# Reshaping a nanobody against the phosphocarrier protein HPr

An isoleucine on a helix of HPr, a bacterial phosphocarrier protein, lay at the centre of this binding site, ringed by nanobody side chains. All structures and binding outcomes here were computed, and none was measured.

Target sequence: MAYSDKDISKDAVIVNELGLHARSAAKIAEVARHAKSNVWIIKGSEKVDAKSIIDMLTLGCTKGSNITIKIDCQPDIEVLDRIVRLVESGFGE

Starting nanobody: QLQLVESGGGLVQAGGSMRLSCAASRNVEFNEYGWHRQAPGKQRELVAKIQDDTINYADSVKGRFTISRDNTKNTVYLQMNSLKVEDTAVYYCAAFSLDAMKLYWGQGTQVTVSS

This is the structural model for those sequences.
Amino acid sequence: MAYSDKDISKDAVIVNELGLHARSAAKIAEVARHAKSNVWIIKGSEKVDAKSIIDMLTLGCTKGSNITIKIDCQPDIEVLDRIVRLVESGFGE
Amino acid sequence: QLQLVESGGGLVQAGGSMRLSCAASRNVEFNEYGWHRQAPGKQRELVAKIQDDTINYADSVKGRFTISRDNTKNTVYLQMNSLKVEDTAVYYCAAFSLDAMKLYWGQGTQVTVSS
């Protein structure tokens, strides 16, 4: 099976009113902990560790922000998809 | 009321060592600790972090800096060895508490590395 850039990253838009704040960052971090390798959140030129609440809070994602979720290895694709679903659902908020 | 208090900064010659400390003003359990720095005219950047038992370093400091913590003192440390002029920055301690759902920052301590 061949891997591609689409298989290791996906874009999403922040849709909840409070954006990527303490509670939503904690939800991402909890899912990202299940990854075997690194999980990244990217906004523009900034790239932070999705396992770190502090890192995500420093990124400053508000409603309407475009982010990319990226994994370093294909076996973590289920983690990537779960995080995308969290973001698309507005973190249940 | 809760404050993170940094200490240990100052002036040091290149090649030297320095140890920063960051202590919480009250007993609080934190889930993440980090050291960040901001050089003049640059963005604040991560230097080192502890998340649970996982430790990570910025590439620019790997092998030279060591983050550690002493849970009995609610204190996190940054041991900085083989210092370079480019390490000159204000160093900030950060900690996150899941119980409070809150990120705390220290006020920063200046580290100046002279050639």

Numbering runs sequentially along each chain, not by an antibody scheme. The isoleucine, target I54, met binder E32 in CDR1 and A94, F96 and L103 in CDR3. Beside it, binder K49 in CDR2 formed salt bridges with target D49 and D55. A script made each candidate by changing the best design so far, called the incumbent.

## 1. A100L

Swapped into the starting design, A100L boosted predicted binding and was carried forward. Neither alanine nor leucine at this CDR3 position held a steady contact with HPr, so the contacts did not explain the gain.

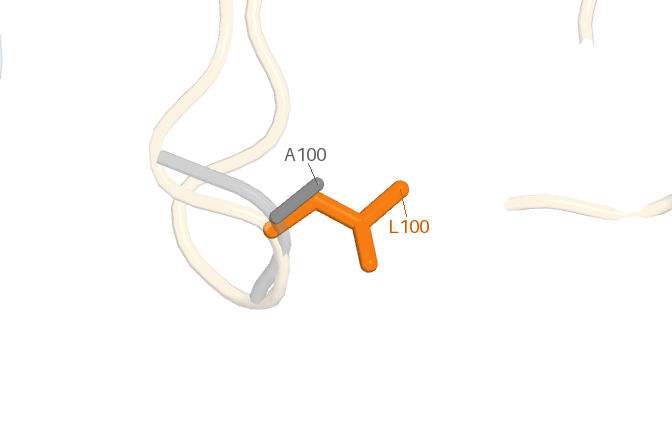
A100L is shown with the old side chain gray and the new one orange; target residues, otherwise blue, are too distant to appear. Here and below, any dashes link polar atoms that lie close in one sampled model; the description keeps to bonds found in a majority of the models.

## 2. E29D

According to the structural model, E29D left binding essentially unaffected, and the incumbent stayed. The change shortened a CDR1 side chain while preserving its negative charge, and neither version engaged the target.

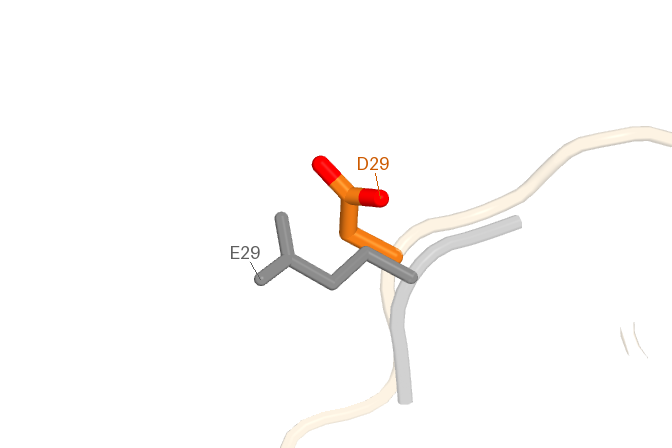
E29D is shown with no target residue near enough to draw.

## 3. Q51A

Q51A was predicted to leave the nanobody binding less tightly and was dropped. The CDR2 glutamine had hydrogen-bonded to the backbone of target K51 and rested against K51 and S52. Alanine kept none of this, probably because it was too short to reach that loop.

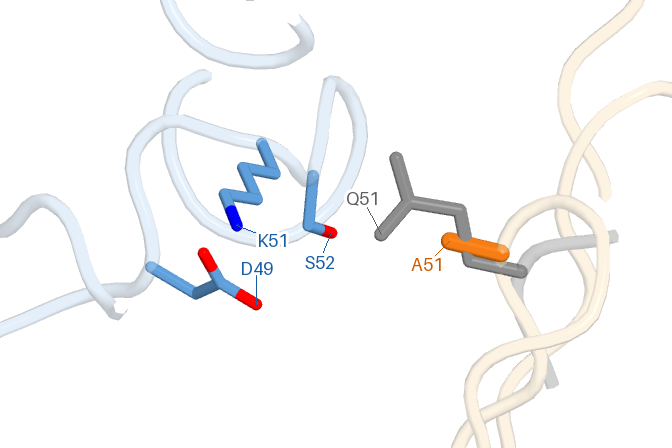
Q51A is shown beside target D49, K51 and S52.

## 4. G34D and L103D

The candidate carrying G34D and L103D was classed as strongly affinity-reducing in the prediction and discarded. Binder G34 in CDR1 had grazed target I54, while binder L103 lay against I54 and L57. The candidate could not be placed reliably on HPr. Burying carboxylates against these nonpolar side chains would plausibly be costly, though neither change was tested alone.

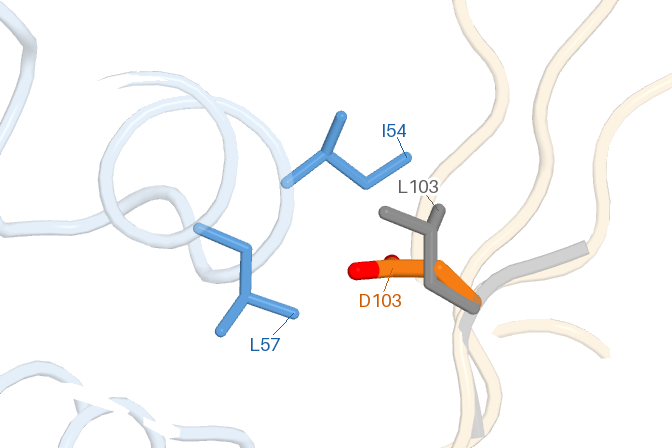
L103D is laid onto the earlier design's pose, beside target I54 and L57.

## 5. N56T

With N56T applied, computed binding was roughly maintained, and the incumbent stood. Both small polar residues at this CDR2 position lacked any lasting contact with HPr.

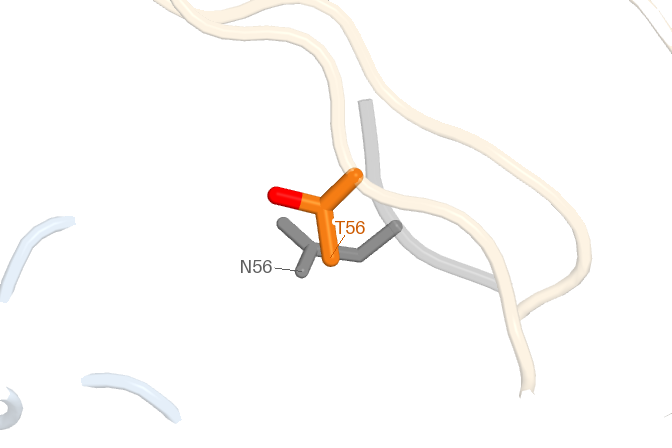
N56T is shown with no target residue in drawing range.

## 6. G34R and F96W

G34R with F96W greatly impaired modelled binding, and neither was kept. Binder F96 had nestled among target A22, I53, I54 and L57, a nonpolar helical patch well suited to a phenyl ring. No dependable arrangement emerged for the candidate. Tryptophan may have overfilled that patch, or arginine may have found no room where glycine had sat beside target I54.

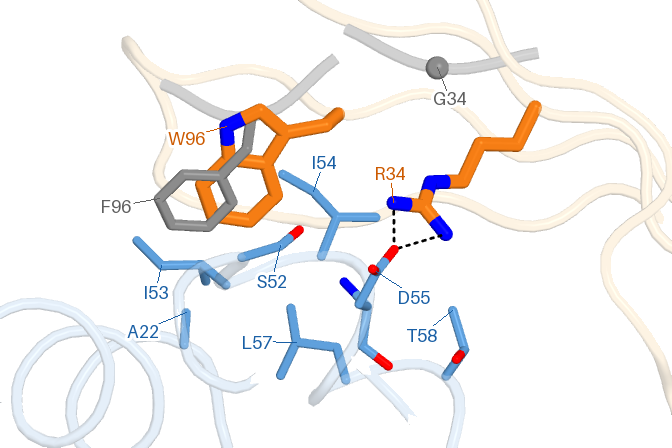
F96W and G34R are shown with target residues including A22, I53, I54 and L57.

## 7. E32V and F96W

Introduced into the incumbent, E32V and F96W severely impaired predicted binding and were rejected. Binder E32 had hydrogen-bonded to target S52 and the backbone of I53 and I54. A carboxylate suits the free backbone NH groups at the start of a helix, whereas valine's side chain cannot accept hydrogen bonds. The candidate's placement was uncertain, however, and the tryptophan could also have been responsible.

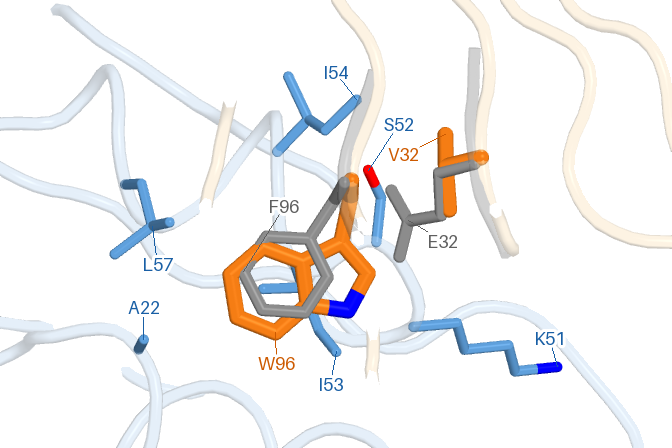
F96W and E32V are overlaid on the earlier design's pose, near target A22, S52, I53, I54 and L57.

## 8. E32G, A94K and L103K

According to the model, E32G, A94K and L103K together decreased binding sharply, so the incumbent remained. Glycine removed the side chain that bonded to the start of the target helix, while lysines replaced nonpolar neighbours of target I54. Either lost hydrogen bonds or buried charge could explain why no trustworthy complex emerged.

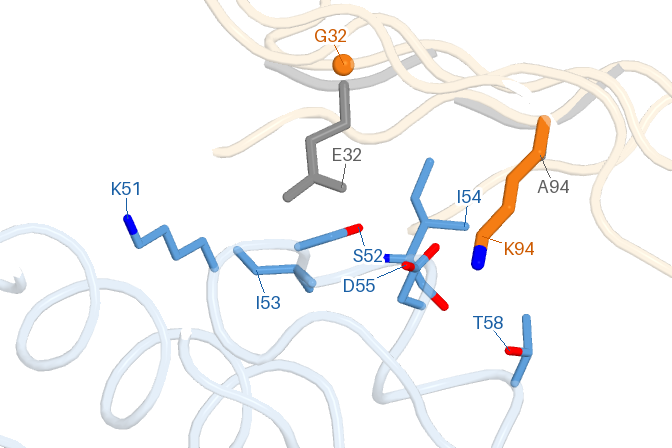
E32G and A94K are superimposed on the earlier design's pose, with target S52, I53, I54, D55 and T58.

## 9. M101Y

M101Y was expected to leave the nanobody binding less tightly and was set aside. The CDR3 methionine had leaned on target A22 and R23. Tyrosine retained both and also reached A26 on the same helix, so lost contacts did not explain the decline. Perhaps the flexible methionine fitted this surface more comfortably than a rigid ring.

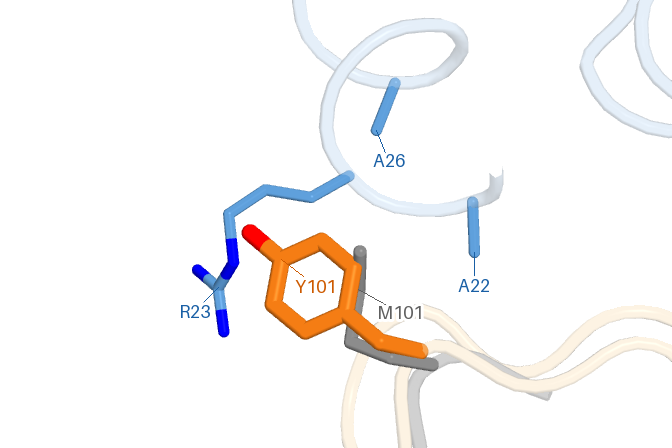
M101Y is shown against target A22, R23 and A26.

## 10. K49H, Q51F and A94Q

The combination of K49H, Q51F and A94Q was computed to be strongly affinity-reducing and went no further. Histidine touched target D55 but lost the lysine's salt bridges. Phenylalanine lay against target D49, K51 and S52 without the former backbone hydrogen bond, and binder Q94 still met target I54.

Elsewhere, binder F96 lost target L57, binder M101 lost target A22, and binder L103 lost target I54. This suggested that the changes had also disturbed the seating of CDR3.

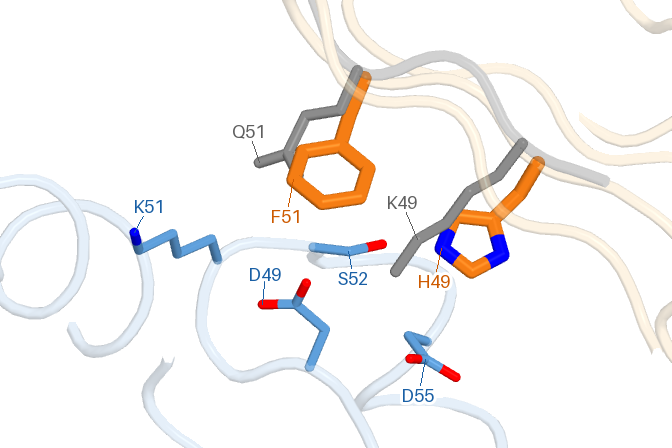
Q51F and K49H are shown with target D49, K51, S52 and D55.

## 11. E32D, Y33V and A95E

With E32D, Y33V and A95E applied, predicted binding was greatly reduced, and none was retained. Binder Y33 in CDR1 and A95 in CDR3 had only brushed target I54. The model could not settle on a complex. Aspartate may have been too short to reproduce the hydrogen bonds of binder E32, or the other changes may have unsettled the loops around target I54.

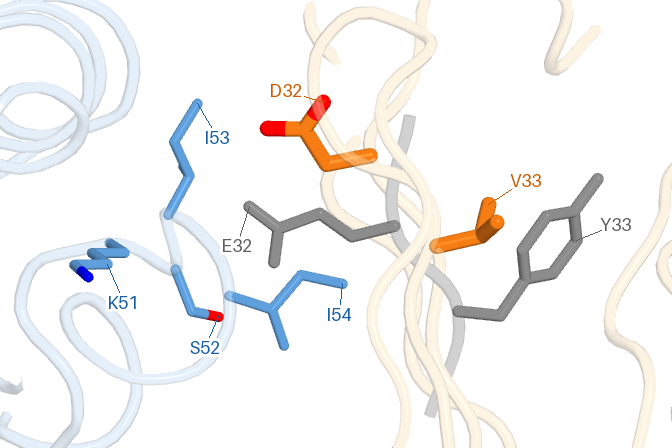
E32D and Y33V are shown with target K51, S52, I53 and I54.

## 12. E32M, K49E and M101W

E32M, K49E and M101W together badly impaired computed binding and were discarded. No reliable placement was found, but each change offered a possible cause. Methionine lacked the carboxylate that bonded to the helix backbone, glutamate put negative charge where target D49 and D55 could repel it, and tryptophan added bulk near target A22 and R23.

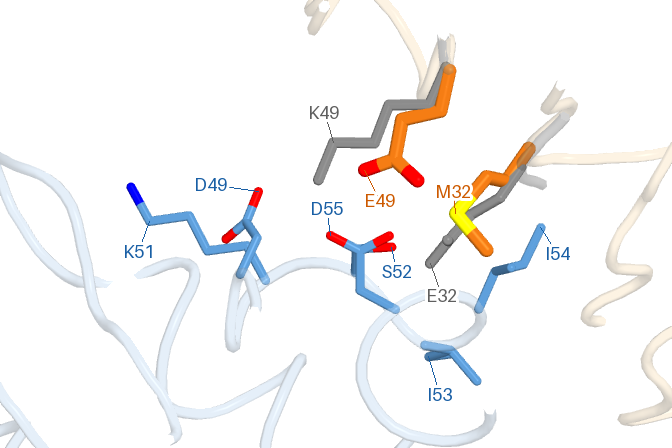
E32M and K49E are laid onto the earlier design's pose, near target D49, S52, I53, I54 and D55.

## 13. Y33K, Q51I and D52G

Swapped into the incumbent, Y33K, Q51I and D52G boosted predicted binding greatly, and all were carried forward. Binder I51 rested on target S52, giving up glutamine's hydrogen bond to the target K51 backbone. Binder Y33 and D52, the latter in CDR2, had skimmed target I54 and R33 respectively, and their replacements made no steady contact.

The contacts therefore did not explain the gain. Isoleucine may have covered the target loop with less cost in shed water, or glycine may have relaxed CDR2, but no single change could be credited.

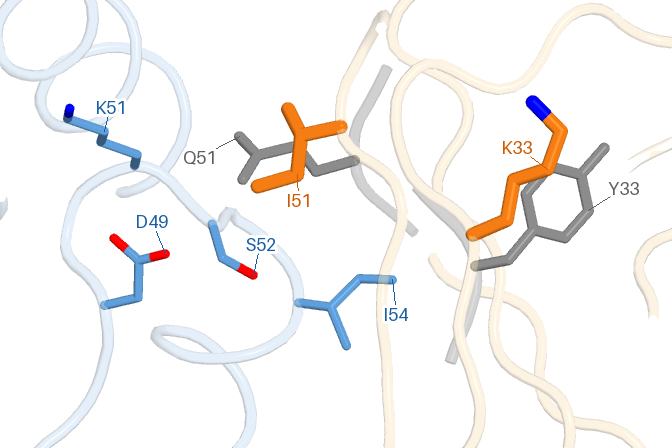
Q51I and Y33K are shown with target D49, K51, S52 and I54.

## 14. D99R and L103A

According to the model, D99R with L103A increased binding, and this candidate became the incumbent. CDR3 position 99 had no stable target contact before or after. Binder A103 only grazed target L57, surrendering leucine's hold on I54, but framework residue W105 now reached that isoleucine. The smaller residue may have made room for the tryptophan, although the charge reversal at 99 could also have contributed.

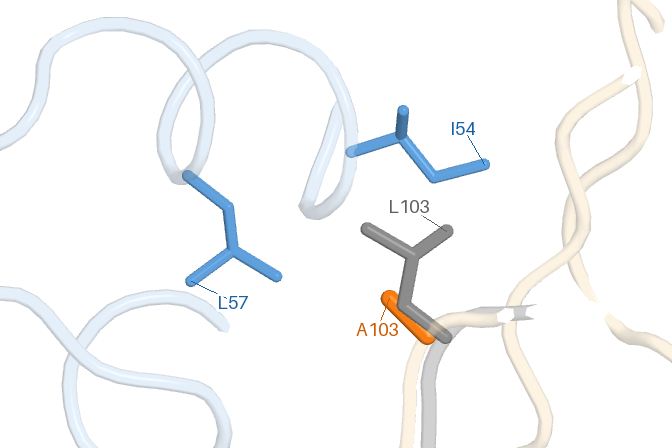
L103A is shown beside target I54 and L57.

## 15. K49H and M101V

K49H and M101V were predicted to leave the nanobody binding less tightly and were dropped. Histidine offered a hydrogen bond to target D49 in place of salt bridges to D49 and D55. Valine touched target A22, whereas the incumbent's methionine touched R23. Binder Q43 and L46 gained contacts with target E46 and D55 respectively, while binder E32 stopped resting against target I53. A shorter, mostly neutral histidine plausibly suited the acidic pair less well, though its effect was not isolated.

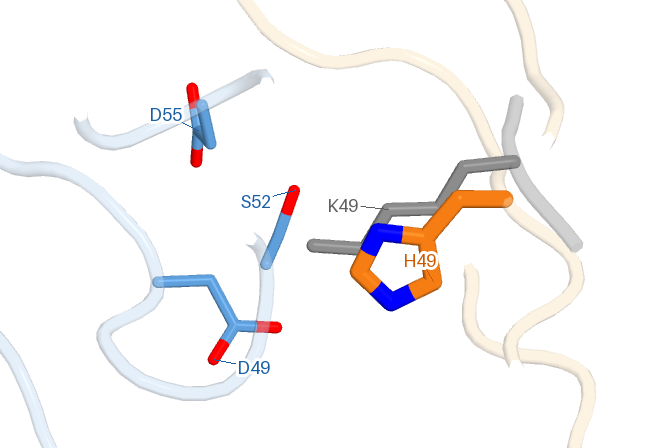
K49H is shown with target D49, S52 and D55.

## 16. I51K and M101I

The prediction classed I51K with M101I as strongly affinity-reducing, and the incumbent held. The new lysine left target S52, forming a salt bridge with target D49 and a hydrogen bond to the target K51 backbone. Binder I101 met target A22 as well as R23, and binder Q43 reached target E46. These added contacts did not account for the loss. One possibility was that partly burying another lysine near binder K49 cost more than its bonds returned.

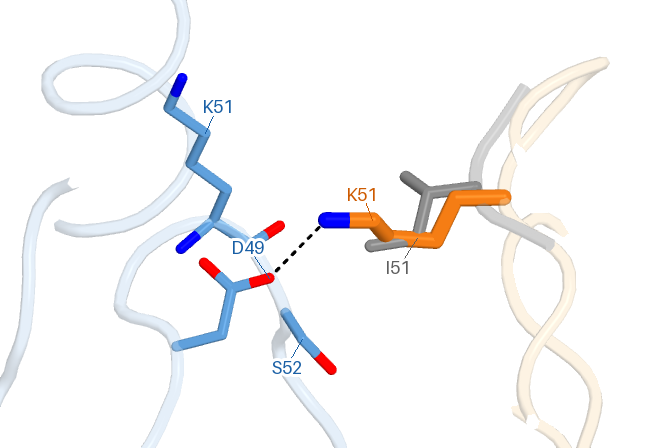
Binder change I51K is shown with target D49, K51 and S52.

## 17. K49Y, F96Y and L98Y

With K49Y, F96Y and L98Y applied, modelled binding was reduced, and the changes were not kept. Binder Y49 hydrogen-bonded to target D49 and touched S52, but could form no salt bridges. Binder Y96 kept target I53 and I54 while losing A22 and L57, perhaps because its hydroxyl suited the nonpolar patch poorly.

In CDR3, Y98 settled against target I53, which leucine had only brushed. Binder H36 gained target I54 and D55, and binder Q43 gained target E46, but binder E32 and I51 lost their packing against target I53 and S52 respectively.

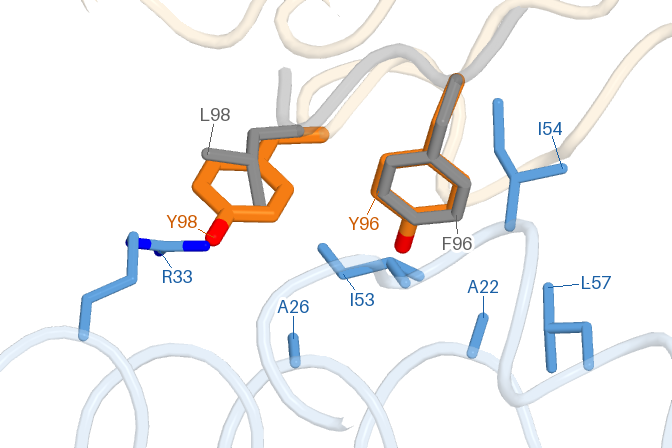
F96Y and L98Y are shown with target residues including A22, A26, I53, I54 and L57.

## 18. E29D and N31P

E29D with N31P impaired predicted binding, and the incumbent stayed. Neither CDR1 position engaged HPr before or after, so contacts gave no explanation. Because E29D alone had been neutral in an earlier design, proline was the likelier cause, possibly by constraining the backbone next to binder E32.

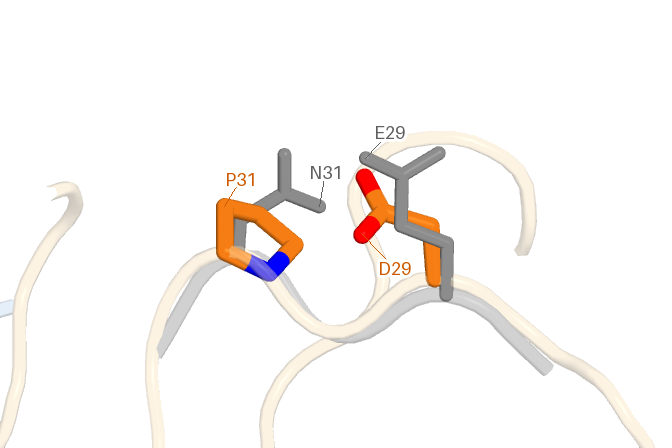
N31P and E29D are shown with no target residue close enough to include.

## The final design and what HPr asked of it

Candidate 14 was the best overall, with far better predicted binding than the start and a confidently modelled interface. It carried Y33K, Q51I, D52G, D99R, A100L and L103A.

Final nanobody: QLQLVESGGGLVQAGGSMRLSCAASRNVEFNEKGWHRQAPGKQRELVAKIIGDTINYADSVKGRFTISRDNTKNTVYLQMNSLKVEDTAVYYCAAFSLRLMKAYWGQGTQVTVSS

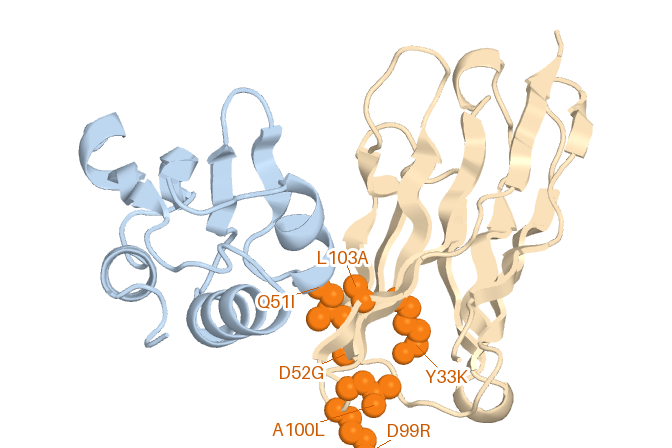
The final complex is shown with HPr pale blue, the nanobody pale orange and the side chains that differ from the start as orange spheres.

The predictions favored nonpolar cover around target I54, supplied by binder A94, F96 and W105, with polar anchors alongside. These were a glutamate at binder position 32 for the start of the helix and a lysine at 49 for target D49 and D55. Methionine remained the preferred residue at 101, against target R23. Isoleucine at 51 and alanine at 103 belonged to favored combinations, although neither was tested alone.

The predictions disfavored alanine at binder position 51 and tyrosine at 101. They also went against every combination that replaced binder E32, K49 or F96, or put charge at 34, 94, 95 or 103, close to target I54. Extra contacts alone were a poor guide, since several candidates gained them while losing predicted affinity.